Client: A strand proline sits at the heart of this site, on a TOBE domain-containing protein from Lactiplantibacillus pentosus. The target sequence is: MYQHPRNQFAARFMGPLNQIDDHTAVRPEHVHLVEQGADGPCYPGQILTSTFMGDHYDTLVQMADYQWHLKTALPYAPATITMTVDSSAILTY

My starting minibinder is: GSFGAYPKSPRARAFFIRQSVKLAKWMMRQGYSPEEAVETIRRDNRGPQSAADDMLRIIDEEAAQ

This is the structural model for those sequences.
Amino acid sequence: MYQHPRNQFAARFMGPLNQIDDHTAVRPEHVHLVEQGADGPCYPGQILTSTFMGDHYDTLVQMADYQWHLKTALPYAPATITMTVDSSAILTY
Amino acid sequence: GSFGAYPKSPRARAFFIRQSVKLAKWMMRQGYSPEEAVETIRRDNRGPQSAADDMLRIIDEEAAQ
């Protein structure tokens, strides 16, 4: 339980979360911009900003109901993009 | 651009279209016309025109509910 959060409070205590829906979320490092089409679930979003954090960029993406933070190696200009999530990394609560 | 690739499989495309309708509705609340919103999503993801047509059809259907 301490190392594997079972609810939203425990998950948020352990760091930032990208909300997928009311009961699922994913950490920034487990969301990826795609350059080629994928076979699994793909999420469109609008890149708003990329902020330099010293060793990576915090790339902020507008989703329908939520904003997502991505940990990216490069900055990105505003655009509509497609993302995938690591399905094994989806947190359910 | 090189980002926003349109999904390959029919199931991934259907999911993407549903998510894109949600994003388009948010864009409409920001002042986009429906056509403008879906074309932006289509163009940036290099999708076919049928993707934009499908998004518009769903938007119209849900507005009628």

Consultant: Every structure and outcome here is a computational prediction, and none comes from an assay. That proline is target P44, covered by F16, Q19 and L23 of the binder's first helix. The second helix meets target T80 and T82, while the N-terminal loop follows the target loop around G37. Substitutions always refer to the binder.

Client: What does Y6->N/A12->D do?

Consultant: Loop residue Y6 grazes target G37, and first-helix A12 grazes target A38, D39 and G40. The pair ranks better and becomes the current lead. N6 makes no lasting contact, but D12 hydrogen-bonds to the target's G40 backbone, and binder K8 forms a salt bridge with target D39. D12 plausibly anchors this loop, though neither substitution is isolated.

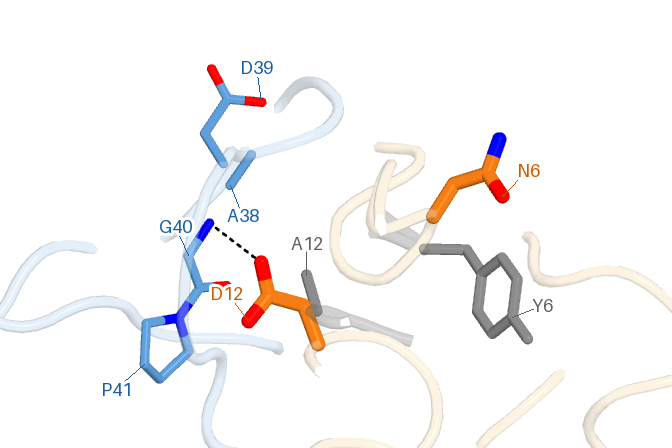
Y6->N/A12->D near target A38 to P41, with old side chains gray, new ones orange and target residues blue. Here and below, any dashes link polar atoms that lie close in one sampled model; the text goes by what most predictions agree on, which may be fewer bonds.

Client: And F3->Y/D44->L?

Consultant: Loop residue F3 brushes target E35 and G37; second-helix D44 hydrogen-bonds to target T80's side chain and backbone. The variant is predicted to bind far worse. No reliable pose emerges, possibly because leucine cannot supply those bonds.

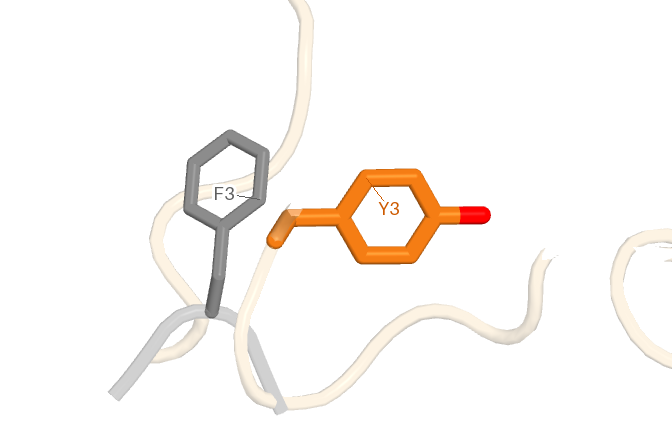
F3->Y, with the variant overlaid on the earlier pose.

Client: What about F3->M/T40->N?

Consultant: F3 has only those light contacts, while second-helix T40 bonds through its backbone to target T80. The pair is predicted to be neutral, so the lead stays. M3 has no stable partner, and N40 keeps the bond, which presumably needs no particular side chain.

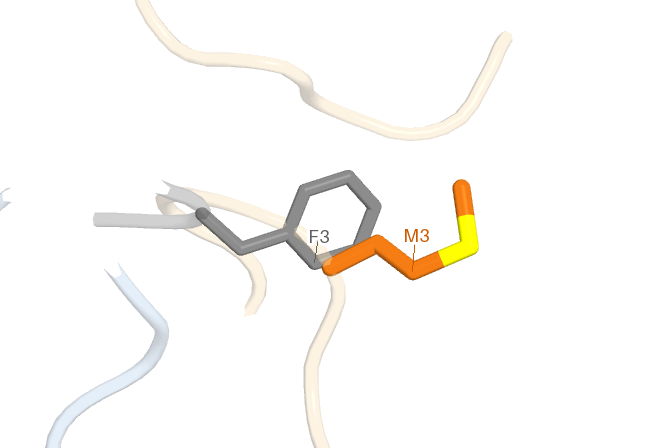
F3->M, with the old binder overlaid on the new pose.

Client: How does Q19->I/I41->F fare?

Consultant: Q19 rests on target P44, and second-helix I41 on target T80. This ranks far worse. Both contacts persist, and F41 also reaches P44, so the contacts don't explain the drop.

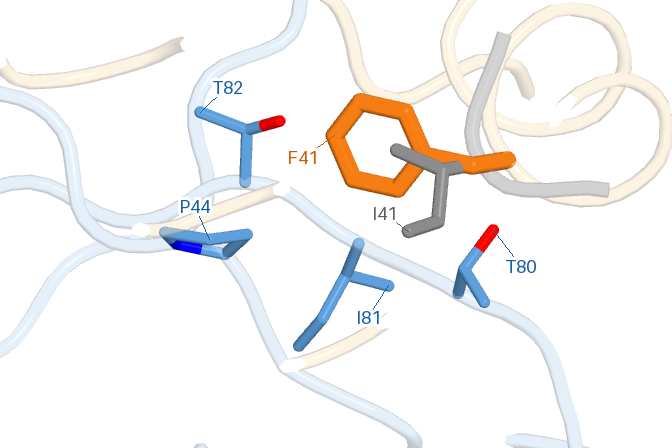
I41->F beside target P44, T80, I81 and T82.

Client: And S2->L/F15->M?

Consultant: Loop residue S2 shares a backbone hydrogen bond with target E35; first-helix F15 lies against target P41 and Y43. The pair is predicted to diminish binding sharply. L2 trades its bond for packing against target E35 and Q36, M15 loses Y43, and binder N45 loses its bond to target T80. A flat ring may suit the proline and tyrosine better than flexible methionine.

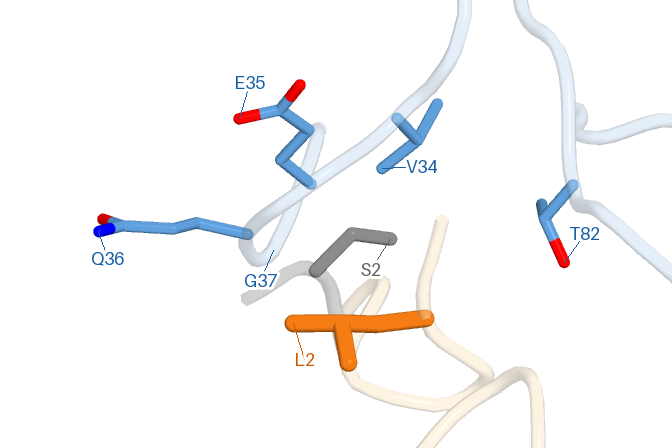
S2->L near target V34 to G37 and T82, with the old binder overlaid on the new pose.

Client: What happens with K22->Q/D44->G?

Consultant: First-helix K22 leans on target A64, and D44 holds target T80. The variant underperforms badly in silico. Both new residues make only glancing contact, and binder M27, T40 and N45 lose interactions with T80. Glycine removes the carboxylate and may also loosen the helix.

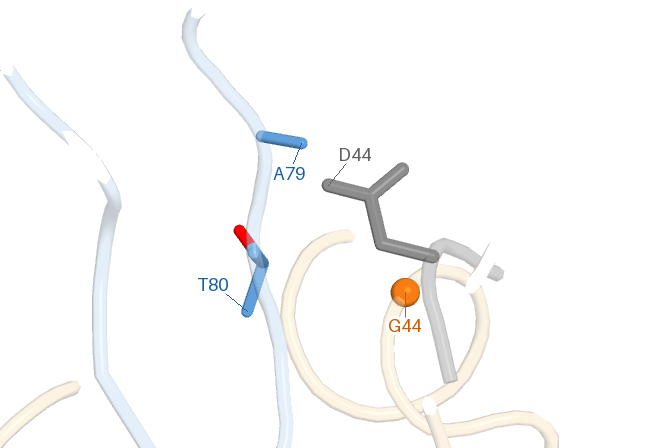
D44->G beside target A79 and T80.

Client: And D44->E/N45->D?

Consultant: Beside D44's grip on target T80, N45 hydrogen-bonds to target T80 and T82 and touches target I81. These substitutions are predicted to be strongly deleterious. The binder cannot be placed confidently. Glutamate adds length and aspartate lacks asparagine's donor group, so the network may need exact reach and polarity.

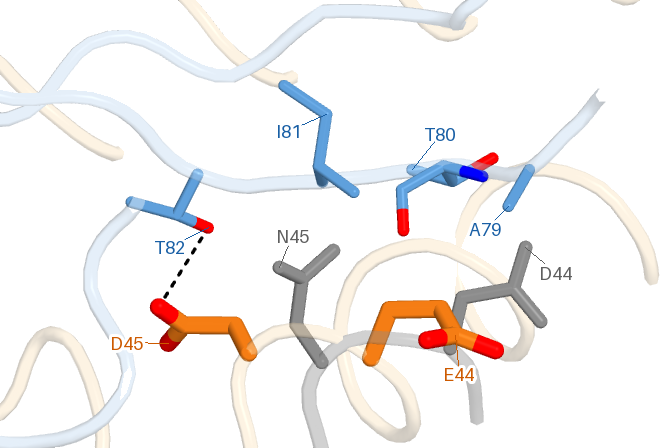
D44->E/N45->D beside target A79 to T82.

Client: What of F16->L/N45->H?

Consultant: F16 covers target C42, P44 and T82, and N45 bridges the target threonines. This ranks worse. L16 retains only C42. H45 bonds to target T82 and the I81 backbone, but merely packs against T80 and P44. Reduced coverage or altered bonding could be responsible.

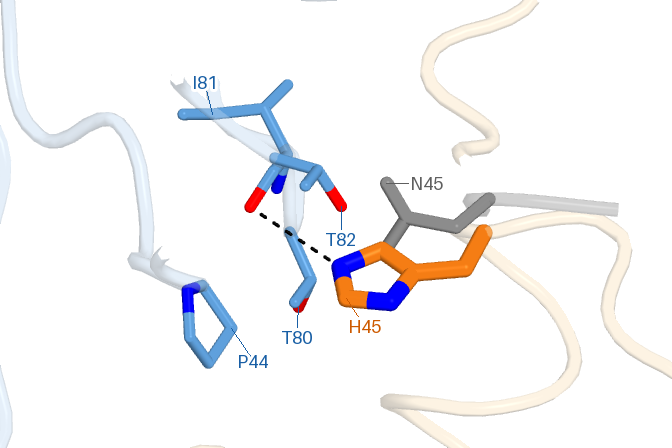
N45->H among target P44, T80, I81 and T82.

Client: And F16->Y?

Consultant: F16 starts on that same patch. In this lead, tyrosine is predicted to bind far worse. Y16 keeps only target P44, while binder K8 loses its salt bridge and N45 its bond to target T80. The hydroxyl may fit poorly in this particular binding arrangement.

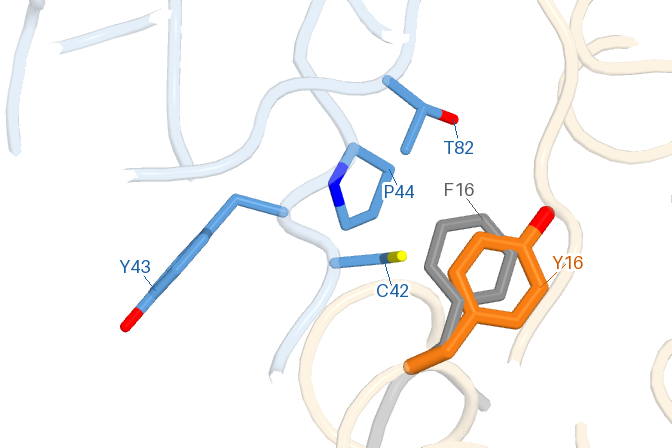
F16->Y against target C42, Y43, P44 and T82.

Client: What does S2->G do?

Consultant: S2 has its backbone bond to target E35. The ranking is essentially unchanged, and the lead stays. G2 has no persistent contact, suggesting that bond is dispensable.

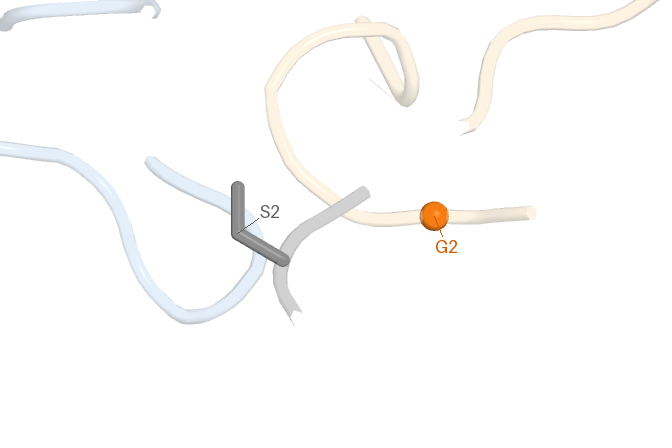
S2->G, with the old binder overlaid on the new pose.

Client: And R29->E?

Consultant: First-helix R29 skims target A64. The substitution is predicted to be deleterious. E29 loses that contact, and binder N45 its bond to target T80. Added negative charge may disfavor this acidic target, though the local contacts explain little.

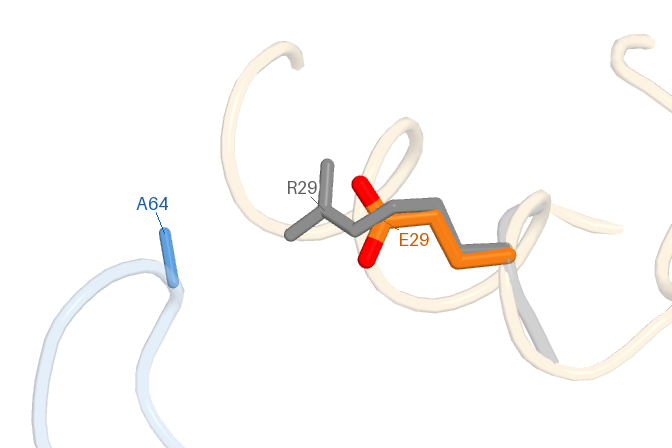
R29->E near target A64.

Client: How about N6->Y/Y32->S?

Consultant: Neither loop residue consistently touches the target. The variant outperforms in silico and becomes the current lead. Restored Y6 grazes target G37, and S32 stays clear. Binder G1 and G4 gain bonds through their backbones to target Q36 and G37, and A5 reaches target T82, although K8's salt bridge goes. The N-terminal loop seems to resettle, but neither substitution can take sole credit.

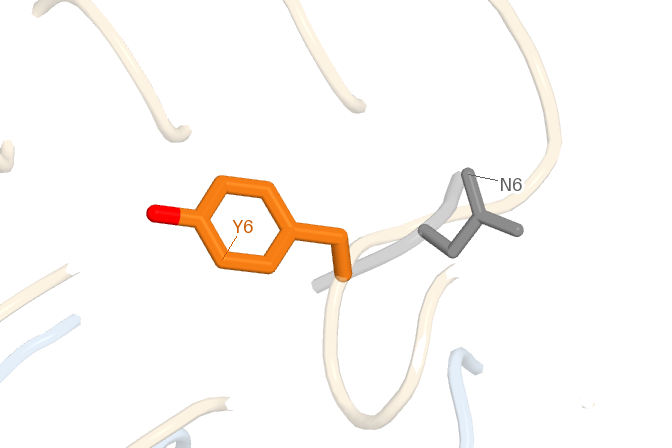
N6->Y in close-up.

Client: And K22->Q alone?

Consultant: K22 now only brushes target A64. The change is predicted to be neutral and isn't kept. Q22 brushes it too, which points to D44->G as the likelier cause of that earlier pair's drop.

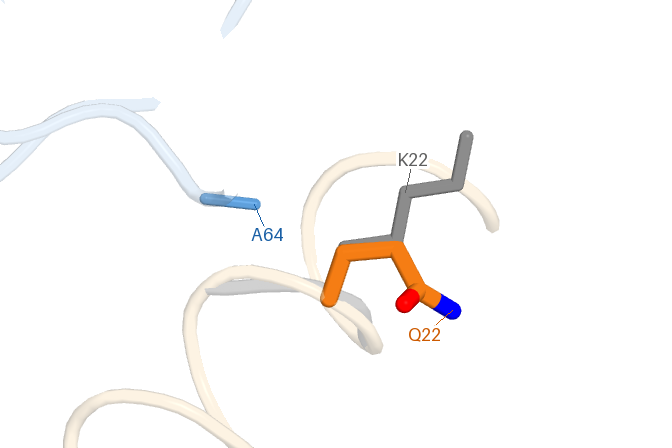
K22->Q near target A64.

Client: What about M27->N?

Consultant: First-helix M27 lightly touches target Q46 and T80. Asparagine ranks worse. It gains a hydrogen bond to Q46, but binder T40 and G1 lose theirs to the target. The new bond may not repay those losses.

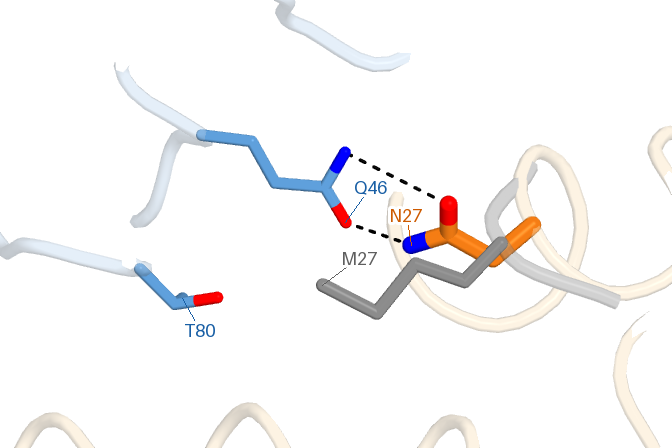
M27->N near target Q46 and T80.

Client: And K22->R/L23->Y?

Consultant: K22 skims target A64, while L23 nestles against target P44 and G45. The pair is predicted to diminish binding greatly. With no trustworthy pose, I can only infer that tyrosine is too bulky so near the target backbone.

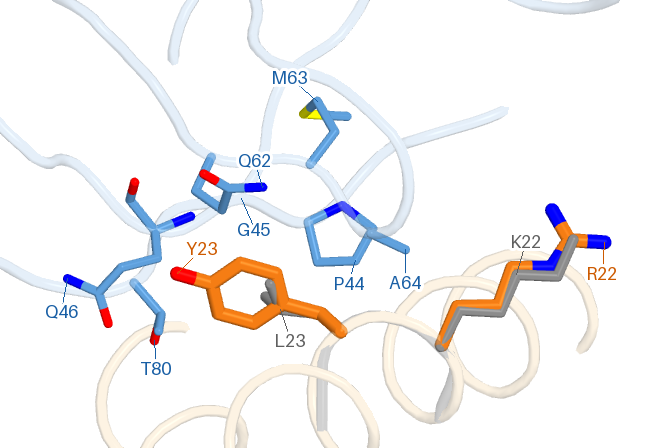
K22->R/L23->Y overlaid on the earlier pose, near target P44 to Q46 and Q62 to A64.

Client: What does F16->Y do in the current lead?

Consultant: Here F16 contacts target C42, Y43, P44 and T82. The substitution is predicted to boost binding and is carried forward. Y16 keeps C42, P44 and T82 and adds a hydrogen bond to T82. Since the same substitution ranks far worse without N6->Y/Y32->S, the resettled loop may help accommodate the hydroxyl.

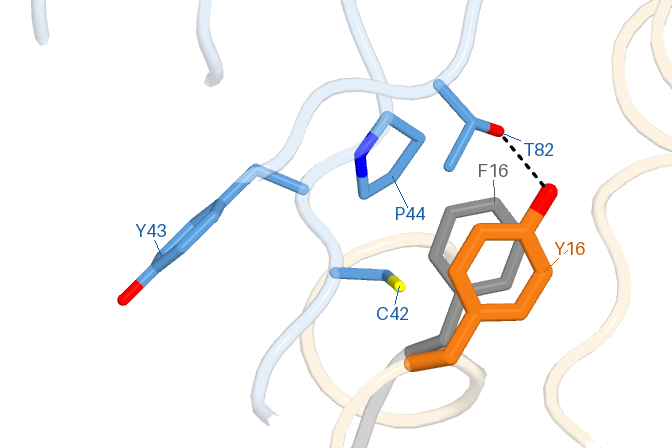
F16->Y against target C42, Y43, P44 and T82.

Client: Which design ranks best overall?

Consultant: This one, carrying A12->D/F16->Y/Y32->S. It ranks far better than the start, with a confidently predicted interface. Its sequence is: GSFGAYPKSPRDRAFYIRQSVKLAKWMMRQGSSPEEAVETIRRDNRGPQSAADDMLRIIDEEAAQ

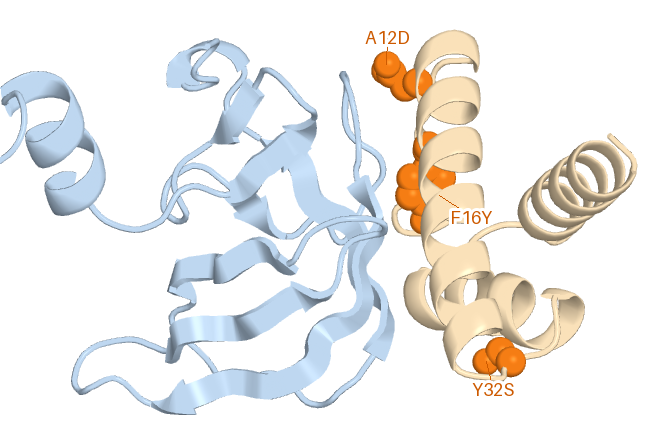
The final complex, with the target pale blue, the binder pale orange and side chains differing from the start as orange spheres.

Client: So what does this target want?

Consultant: The predictions favor short polar side chains, binder D44 and N45, hydrogen-bonding to target T80 and T82. Over target P41 to G45, they favor aromatic rings at binder positions 15 and 16 and leucine at 23, with tyrosine at 16 only where its surroundings let it pack and bond. They also favor D12 against the target's G40 backbone and an N-terminal loop settled along target G37. Binder positions 2, 3, 22 and 40 tolerate some change.

The predictions argue against a polar replacement like asparagine at binder position 27 and charge reversal at 29. Less certainly, since those substitutions come in pairs, they also argue against disturbing 44 and 45 or adding bulk at 23 and 41.